Client: The target is a DUF1330 domain-containing protein from Alphaproteobacteria, and the sequence I have may be only one domain of it: MKLKALVTALLMSVVGTASLAEKAKSFVVLDILPLKDGATLEQAYDYFKGVEPIFAKYDFHRSDAALEVLSIPRGPVTTDVVNLWATDNPQAAFDGIFADKDYLENHVPLRDSIFDLQAATIIVTKRGDTITTPTGKVTHP
The binder is a nanobody, and the first reference is this starting design: QVQLQESGGGLVQAGGSLRLSCAASGNIPRNSFMGWYRQAPGKEREFVAAIMGVDFTSYADSVKGRFTISRDNAKNTVYLQMNSLKPEDTAVYYCASLFFSYWGQGTQVTVSS

Co-folded model of the target and the binder:
Amino acid sequence: MKLKALVTALLMSVVGTASLAEKAKSFVVLDILPLKDGATLEQAYDYFKGVEPIFAKYDFHRSDAALEVLSIPRGPVTTDVVNLWATDNPQAAFDGIFADKDYLENHVPLRDSIFDLQAATIIVTKRGDTITTPTGKVTHP
Amino acid sequence: QVQLQESGGGLVQAGGSLRLSCAASGNIPRNSFMGWYRQAPGKEREFVAAIMGVDFTSYADSVKGRFTISRDNAKNTVYLQMNSLKPEDTAVYYCASLFFSYWGQGTQVTVSS
């Protein structure tokens, strides 16, 4: 038996690493979510943990968990929570999520109790120079 | 605070048409995600149609080809054109902006055979 078999297993690891470098999703949706008075970051993180498997059914995947707002050096936006969600089709994702019975019955009431939705901002963006968003036309800077 | 107000419901014969309107008062973001839902007596509320932006639309299978959702951002209004109506379309129709949990009060649509 030769140590060459271990090198082969290492190369298979490299192949697995290449699989993890699959194409990034075409769109990123930014969630800018101020908390209601009395709500906590722990409640927000528990909400996200609960909804992630539901949203994943609709190709809506949390890109970075546990983003903590440290400061907002400029601008009128106030927020306690920022999420990044990734998808290849924001329209289909929202259609699915907002028709999902489990989400609407068991998670929307939690969302509504934790976040100040009137102060929240949700922004749909695209990656790359050639991607057209489902939300319509490119706006001018 | 945003308020959503539906209008355009009523009684119509099977095969007929109605156009529902959902007027928003207050600040709803331009080109936002808006939807139509319906609830028949004794049944759960169900998705009918949604619009995001100007021309990204979706429909429940039961209404595809018969219903058309559209919007007029200048009037802050979303529409549901309902053609070839069937008795099973009888329901209270609600418009909604579910990113913000805003619901209209509903408008009754009754389709007689």
């Amino acid at each position: 038996m030769k140590l060459k078999a271990l090198v082969t297993a290492l190369l298979m690891s490299v192949v697995g690493t290449a699989s993890l470098a699959e194409k990034a999703k075409s769109f990123v949706v930014l969630d800018i979510l101020p908390l209601k008075d009395g709500a906590t970051l722990e409640q927000a993180y528990d909400y996200f943990k609960g909804v992630e498997p539901i949203f994943a059914k609709y190709d809506f995947h949390r890109s970075d968990a546990a983003l903590e707002v440290l400061s907002i050096p400029r601008g009128p936006v106030t927020t306690d929570v920022v999420n990044l969600w990734a998808t290849d089709n924001p329209q289909a994702a929202f259609d699915g999520i907002f028709a999902d019975k489990d989400y609407l019955e068991n998670h929307v009431p939690l969302r509504d109790s934790i976040f100040d939705l009137q102060a929240a901002t949700i922004i749909v963006t695209k990656r790359g120079d050639t991607i057209t968003t489902p939300t319509g036309k490119v706006t001018h800077p | 605070q945003v308020q959503l107000q539906e209008s355009g419901g009523g009684l119509v014969q099977a095969g007929g048409s109605l156009r529902l309107s959902c007027a928003a008062s207050g600040n709803i973001p331009r080109n936002s995600f808006m939807g139509w839902y319906r609830q028949a007596p004794g049944k759960e509320r169900e998705f009918v149609a949604a619009i995001m932006g100007v021309d990204f639309t979706s429909y429940a299978d039961s209404v595809k080809g018969r219903f058309t959702i559209s919007r007029d951002n200048a009037k802050n209004t979303v529409y549901l054109q309902m053609n070839s109506l069937k008795p099973e379309d009888t329901a209270v129709y609600y418009c909604a902006s579910l990113f913000f949990s805003y619901w209209g009060q509903g408008t009754q649509v009754t389709v007689s055979s």
What does the target offer a binder?

Consultant: Mostly a greasy helical surface with a charged rim. Target Phe94, Phe98, Leu104, Val108 and Leu117 lie on helices, and target Ile122 and Val124 on neighbouring strands. Around them sit target Gln91, Asp95, Lys101, Arg111, Asp112 and Gln118. The verdicts here come from computed interface predictions, not measured affinities, and the structures are modelled too. Residue numbers simply count along each chain, without an antibody scheme.

Client: How does the starting nanobody meet that surface?

Consultant: In the model, binder Phe33 (CDR1), Met52 (CDR2) and Phe99 (CDR3) cover target Phe94, while binder Glu44, in the framework, forms a salt bridge with target Lys101.

Client: First step: Phe33→Val, in CDR1. Is the variant likely to gain or lose affinity for the target?

Consultant: Likely to lose affinity, and by a large margin, according to the prediction. Phe33 rests against target Phe94 and Phe98; with Val33 the model finds no dependable placement. Valine is probably too small to replace the ring's contact. The reference stays.

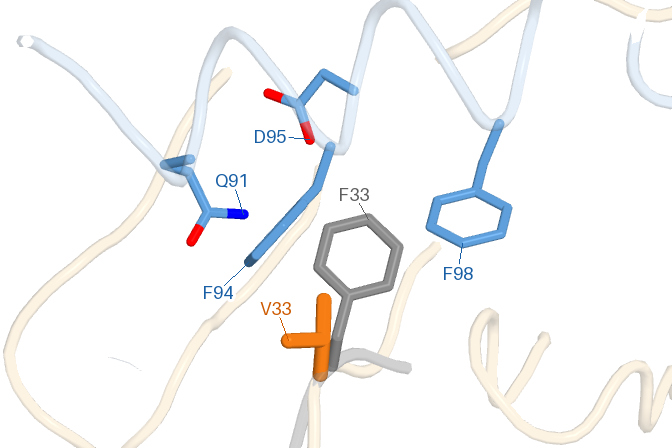
Binder Phe33→Val, old side chain gray and new one orange, beside target Gln91, Phe94, Asp95 and Phe98 in blue. In every panel, a dashed line is a polar contact in that particular model; only those that persist from model to model count as bonds in the text.

Client: Next, Gly53→Ser in CDR2 plus Ser101→Thr in CDR3. True or false: the pair would cost the binder some of its predicted binding?

Consultant: True; a large loss is predicted. Gly53 has no steady target contact, whereas Ser101 hydrogen-bonds to target Arg111 and Asp112. Neither new residue gets a reliable placement. Threonine's extra bulk may disturb the polar contacts, but the two changes can't be separated. The reference stays.

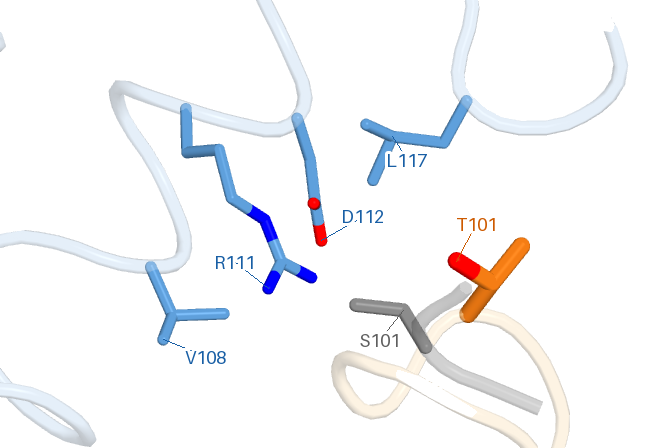
Binder Ser101→Thr, one of the paired changes, near target Val108, Arg111, Asp112 and Leu117.

Client: Now Thr57→Ile in CDR2 plus Leu98→Gly in CDR3. Does that leave predicted binding intact?

Consultant: Yes, and it improves it by a large margin in the prediction, so both changes enter the reference. Thr57 hardly met target Gln91; Ile57 hydrogen-bonds to it through its backbone. Gly98 gives up Leu98's packing on target Phe98 and its backbone hydrogen bond to target Arg111. The whole pose shifts, bringing binder Phe47 onto target Phe98 and Ala99, and binder Ala50 onto target Phe98. Losing a bulky side chain at 98 may permit that shift, but the credit belongs to the pair.

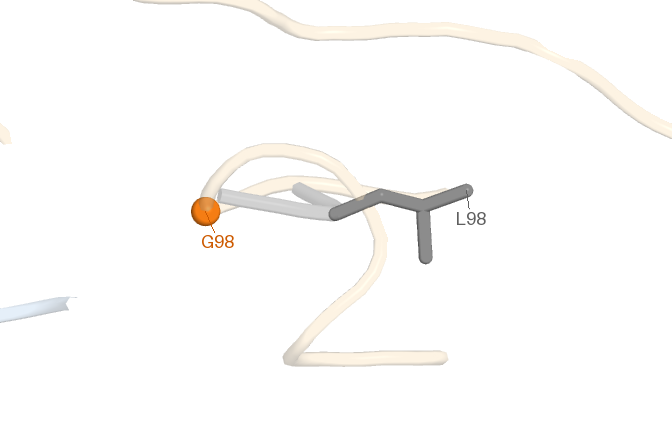
Binder Leu98→Gly, with the old binder laid onto the new pose and no target residue close enough to be drawn.

Client: Phe56→Leu, in CDR2. Does the variant gain or lose affinity compared with the reference?

Consultant: It loses affinity, and heavily, by prediction. Phe56 lies against target Pro90, Gln91, Phe94 and Val124. No trustworthy pose emerges for Leu56, which is smaller and lacks the aromatic ring that probably helps cover this patch. The reference is unchanged.

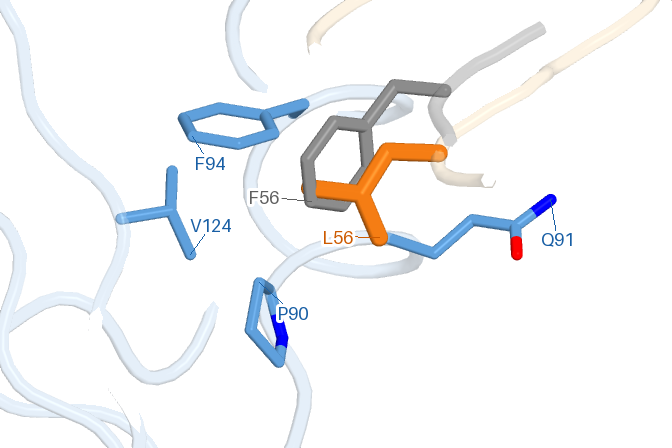
Binder Phe56→Leu among target Pro90, Gln91, Phe94 and Val124.

Client: Ser101→Thr plus Tyr102→Gly, both in CDR3. What is the net effect on predicted binding?

Consultant: A large net loss is predicted. Ser101 hydrogen-bonds to target Arg111 and Asp112, and Tyr102 packs against target Gln118. Neither replacement is placed with confidence. Glycine has no side chain to offer Gln118, though Thr101 could equally be responsible. The reference stays.

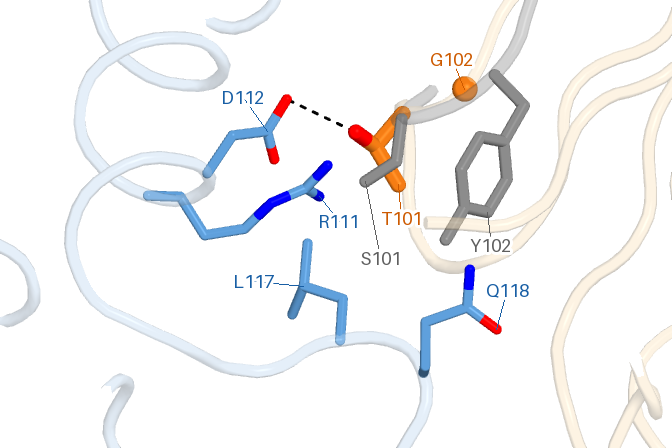
Binder Ser101→Thr and Tyr102→Gly near target Arg111, Asp112, Leu117 and Gln118.

Client: Arg30→Ser in CDR1 plus Ile57→Thr in CDR2. Does the pair give the target a stronger partner than the reference?

Consultant: No, a much weaker one is predicted. Residue 30 has no steady target contact before or after, and Thr57 keeps the backbone hydrogen bond to target Gln91. Elsewhere, binder Phe56 loses target Val124 while binder Glu44 adds packing on target Lys101. These contacts don't account for so large a drop, nor do they show which change matters. The reference stays.

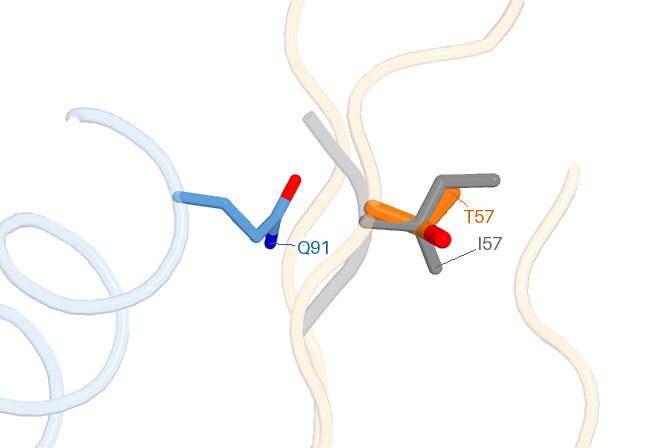
Binder Ile57→Thr, one of the paired changes, beside target Gln91.

Client: Tyr102→Val, in CDR3, on its own. Is it likely to gain or lose affinity?

Consultant: Likely neither; predicted affinity about holds. Val102 drops the packing on target Gln118, and binder Ser101 trades its hydrogen bonds to target Arg111 and Asp112 for packing on target Leu117. Why those losses cost so little isn't clear from the contacts. With no gain, the reference keeps Tyr102.

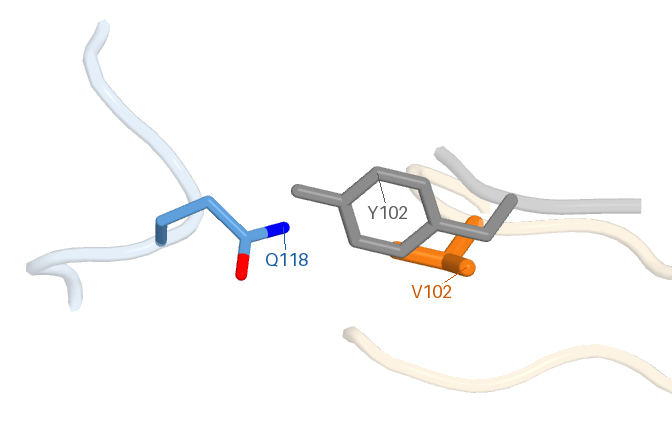
Binder Tyr102→Val beside target Gln118.

Client: Phe56→Asn, in CDR2. True or false: it would cost the binder some of its predicted binding?

Consultant: True, with a large predicted loss. Phe56 covers target Pro90, Gln91, Phe94 and Val124, but Asn56 has no dependable pose. A small polar side chain is probably a poor substitute on this largely greasy patch. The reference stays.

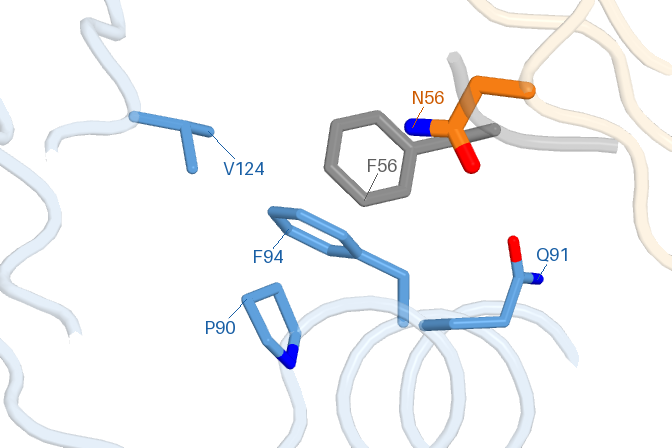
Binder Phe56→Asn, laid onto the earlier design's pose, near target Pro90, Gln91, Phe94 and Val124.

Client: Phe33→Leu, in CDR1. Does it leave predicted binding intact?

Consultant: Yes, essentially untouched in the prediction. Both Phe33 and Leu33 pack on target Phe98, although binder Ser58 loses its own packing there. Leucine apparently has enough greasy surface for this spot, where valine did not against the first reference. Phe33 remains in the reference.

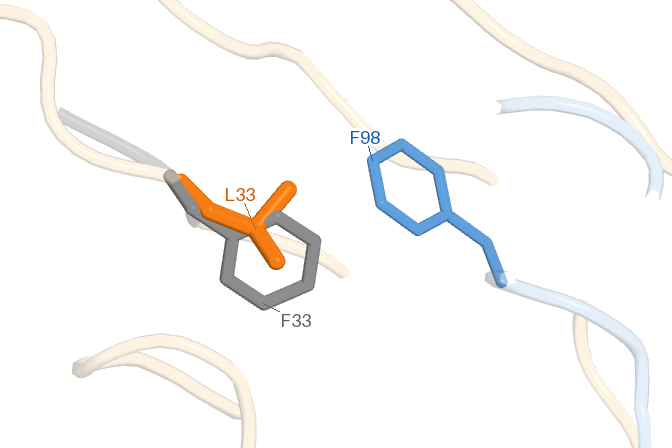
Binder Phe33→Leu against target Phe98.

Client: Phe100→Tyr, in CDR3. Does the variant gain or lose affinity compared with the reference?

Consultant: It loses affinity, a plain drop in the prediction. Tyr100 keeps the packing on target Phe98, Tyr103, Leu104 and Val108, and even adds a hydrogen bond to the backbone of target Phe98. Binder Asn27 also gains a backbone hydrogen bond to target Gln118. The contact changes therefore don't explain the result; one possibility is the cost of burying a polar hydroxyl. The reference stays.

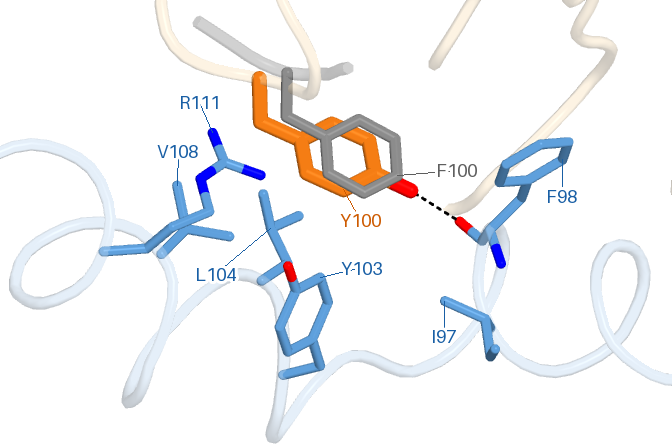
Binder Phe100→Tyr among target Ile97, Phe98, Tyr103, Leu104, Val108 and Arg111.

Client: Gly98→Asp plus Phe100→Ile, both in CDR3. What is the net effect on predicted binding?

Consultant: A plain net loss is predicted. Gly98 hardly meets target Arg111 and Leu117; Asp98 packs on Leu117. Phe100 touches target Phe98, Tyr103, Leu104 and Val108, while Ile100 keeps only Leu104. The smaller side chain at 100 probably hurts, but Asp98 may contribute. The reference stays.

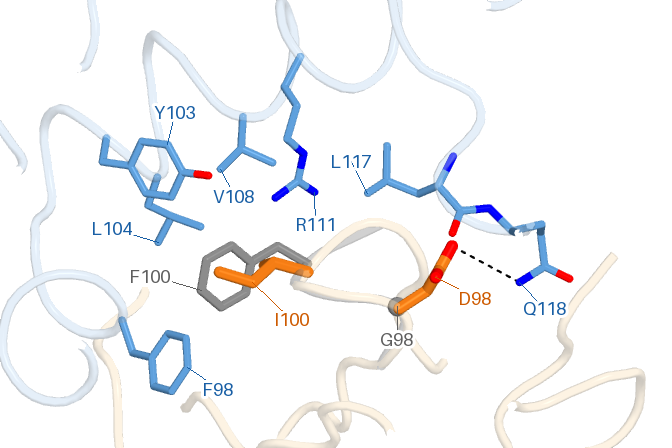
Binder Gly98→Asp and Phe100→Ile near target Phe98, Tyr103, Leu104, Val108, Arg111, Leu117 and Gln118.

Client: Ser58→Tyr, in CDR2. Does it give the target a stronger partner than the reference?

Consultant: No, a far weaker one by prediction. Ser58 hydrogen-bonds to target Asp95 and packs on Asp95 and Phe98. Tyr58 isn't reliably placed; its much larger side chain may simply not fit where serine does. The reference stays.

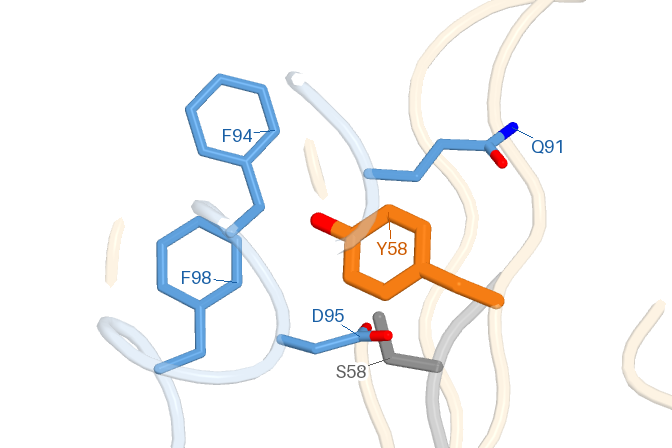
Binder Ser58→Tyr near target Gln91, Phe94, Asp95 and Phe98.

Client: Ala50→Val plus Ile57→Leu, both in CDR2. Are they likely to gain or lose affinity together?

Consultant: Likely to lose affinity, with a large predicted drop. Ala50 packs on target Phe98, and Ile57 makes its backbone hydrogen bond to target Gln91. Neither contact can be confirmed in the variant, whose pose is uncertain. The contacts give no clear reason, and blame can't be divided. The reference stays.

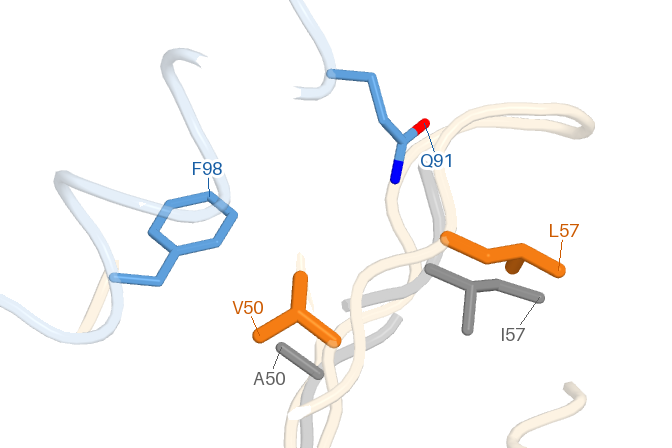
Binder Ala50→Val and Ile57→Leu near target Gln91 and Phe98.

Client: Ala50→Tyr, in CDR2. True or false: it would cost the binder some of its predicted binding?

Consultant: False; a plain gain is predicted, and Tyr50 joins the reference. Ala50 only packed on target Phe98. Tyr50 packs on target Phe94, Asp95 and Phe98 and hydrogen-bonds to target Gln91 and Asp95. Its combination of ring and hydroxyl plausibly suits this mixed greasy and polar spot. That seems to outweigh binder Phe47 and Ser58 losing their packing on target Phe98, and Ser58 its packing on Asp95.

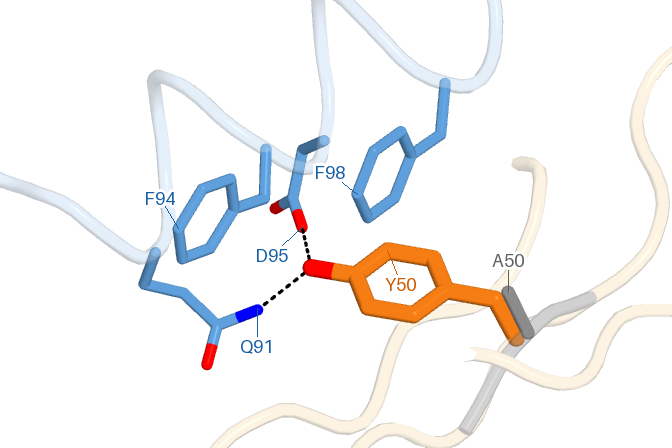
Binder Ala50→Tyr among target Gln91, Phe94, Asp95 and Phe98.

Client: Ser58→Thr in CDR2 plus Tyr102→Leu in CDR3. Does that leave predicted binding intact?

Consultant: No, it impairs it plainly in the prediction. Thr58 keeps the hydrogen bond to target Asp95 and adds one to target Gln91. Leu102, lacking a hydroxyl, loses Tyr102's hydrogen bond to target Gln118. Binder Ser101 also loses its hydrogen bonds to target Arg111 and Asp112, and binder Ile57 its one to Gln91. Lost polar contacts may explain the drop, but not which change causes it. The reference stays.

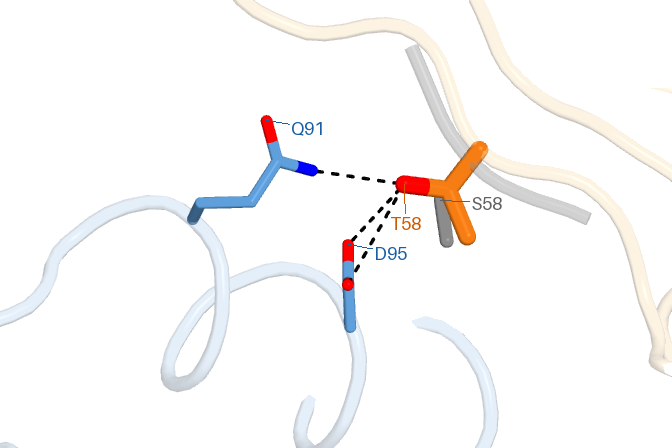
Binder Ser58→Thr, one of the paired changes, beside target Gln91 and Asp95.

Client: Phe99→Tyr, in CDR3. Does the variant gain or lose affinity compared with the reference?

Consultant: It loses affinity, plainly, by prediction. Tyr99 retains the packing on target Phe98 and Ile122 and the backbone hydrogen bond to target Arg111. Binder Tyr102, however, loses its hydrogen bond to target Gln118. The added hydroxyl may also be unwelcome beside greasy neighbours. The reference stays.

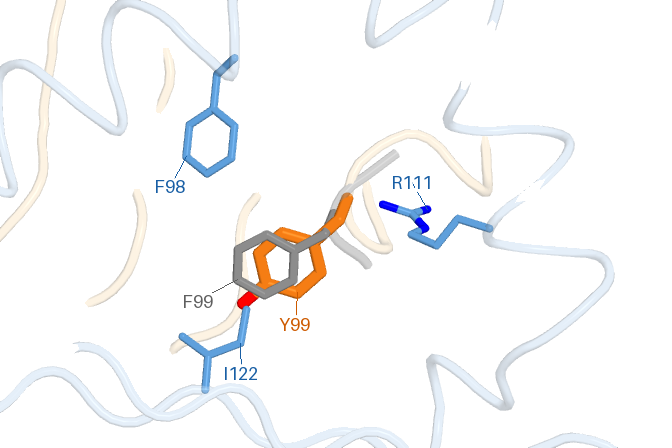
Binder Phe99→Tyr near target Phe98, Arg111 and Ile122.

Client: Phe56→Leu again, now with Tyr50 in the reference. What is the net effect on predicted binding?

Consultant: A plain net loss is predicted, less severe than against the earlier reference. Leu56 holds target Gln91 and Phe94 but drops Pro90 and Val124, as its smaller side chain would suggest. Binder Tyr50 also loses its hydrogen bond to Gln91. The reference stays.

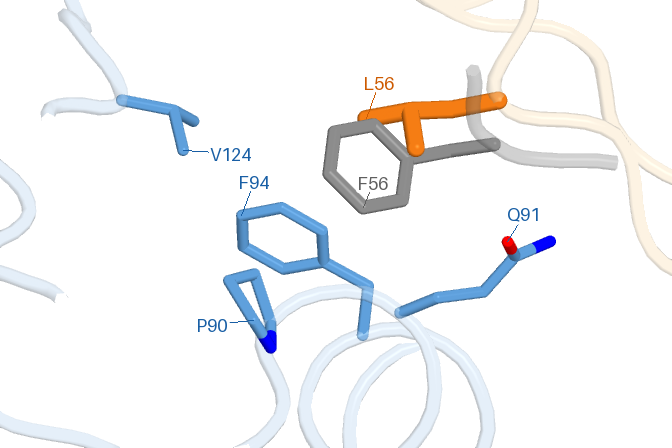
Binder Phe56→Leu, tested beside Tyr50, with target Pro90, Gln91, Phe94 and Val124.

Client: Tyr50→Trp in CDR2 plus Phe100→Met in CDR3. Does the pair give the target a stronger partner than the reference?

Consultant: No, a plainly weaker one is predicted. Trp50 keeps the packing on target Phe94, Asp95 and Phe98 but loses both hydrogen bonds, to Gln91 and Asp95. Met100 keeps all of Phe100's packing partners. The lost hydrogen bonds are the likelier reason, though Met100 isn't cleared. The reference stands.

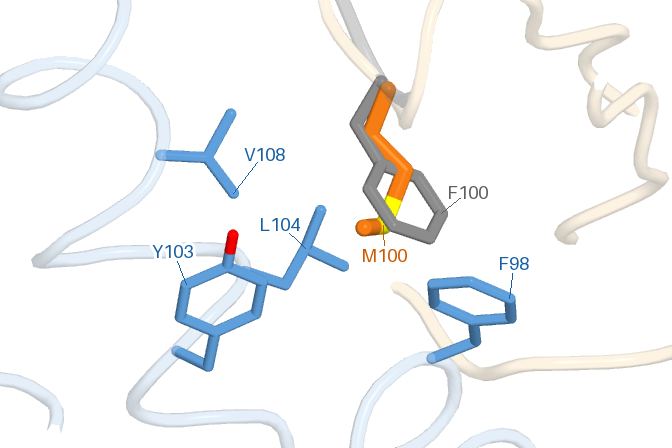
Binder Phe100→Met, one of the paired changes, near target Phe98, Tyr103, Leu104 and Val108.

Client: Which design is the overall best, then?

Consultant: The reference carrying Ala50→Tyr, Thr57→Ile and Leu98→Gly. It is predicted to bind far better than the starting design, with a confidently modelled interface, though real binding remains unknown. Its sequence is: QVQLQESGGGLVQAGGSLRLSCAASGNIPRNSFMGWYRQAPGKEREFVAYIMGVDFISYADSVKGRFTISRDNAKNTVYLQMNSLKPEDTAVYYCASGFFSYWGQGTQVTVSS

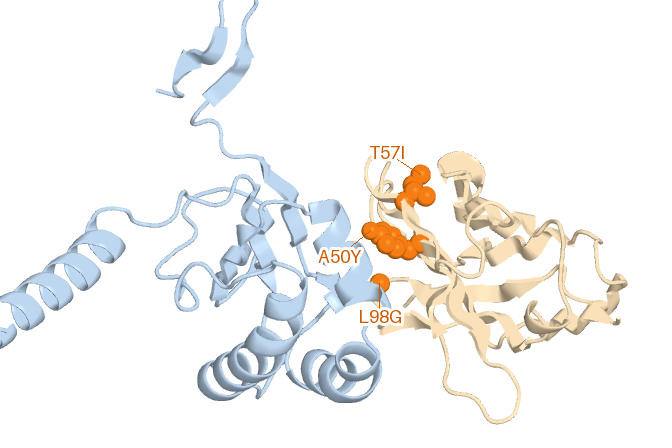
The whole final complex, target pale blue and binder pale orange, with the side chains changed from the start as orange spheres.

Client: What does this target want from a binder?

Consultant: The predictions favor aromatic side chains over the greasy helices, with polar groups at the edges. Phe56 is the clearest case: leucine falls short twice and asparagine once. Phe99 and Phe100 are both favored over tyrosine, and isoleucine or methionine at 100 appears only in losing pairs. Position 33 accepts phenylalanine or leucine, but not valine.

Tyr50 is favored for pairing ring contact with hydrogen bonds to target Gln91 and Asp95. Ser58 also serves Asp95, and tyrosine there is best avoided. Ser101 looks worth keeping for target Arg111 and Asp112, although threonine was only tried in pairs. Position 102 is more forgiving, since valine alone roughly holds. Ile57 and Gly98 are favored together, their separate shares unknown. Glu44, never varied, faces target Lys101 with a fitting opposite charge.

So the predictions advise against shrinking or polarizing the aromatic core, and against bulk at position 58. They also warn that keeping the same contacts doesn't guarantee the same predicted affinity.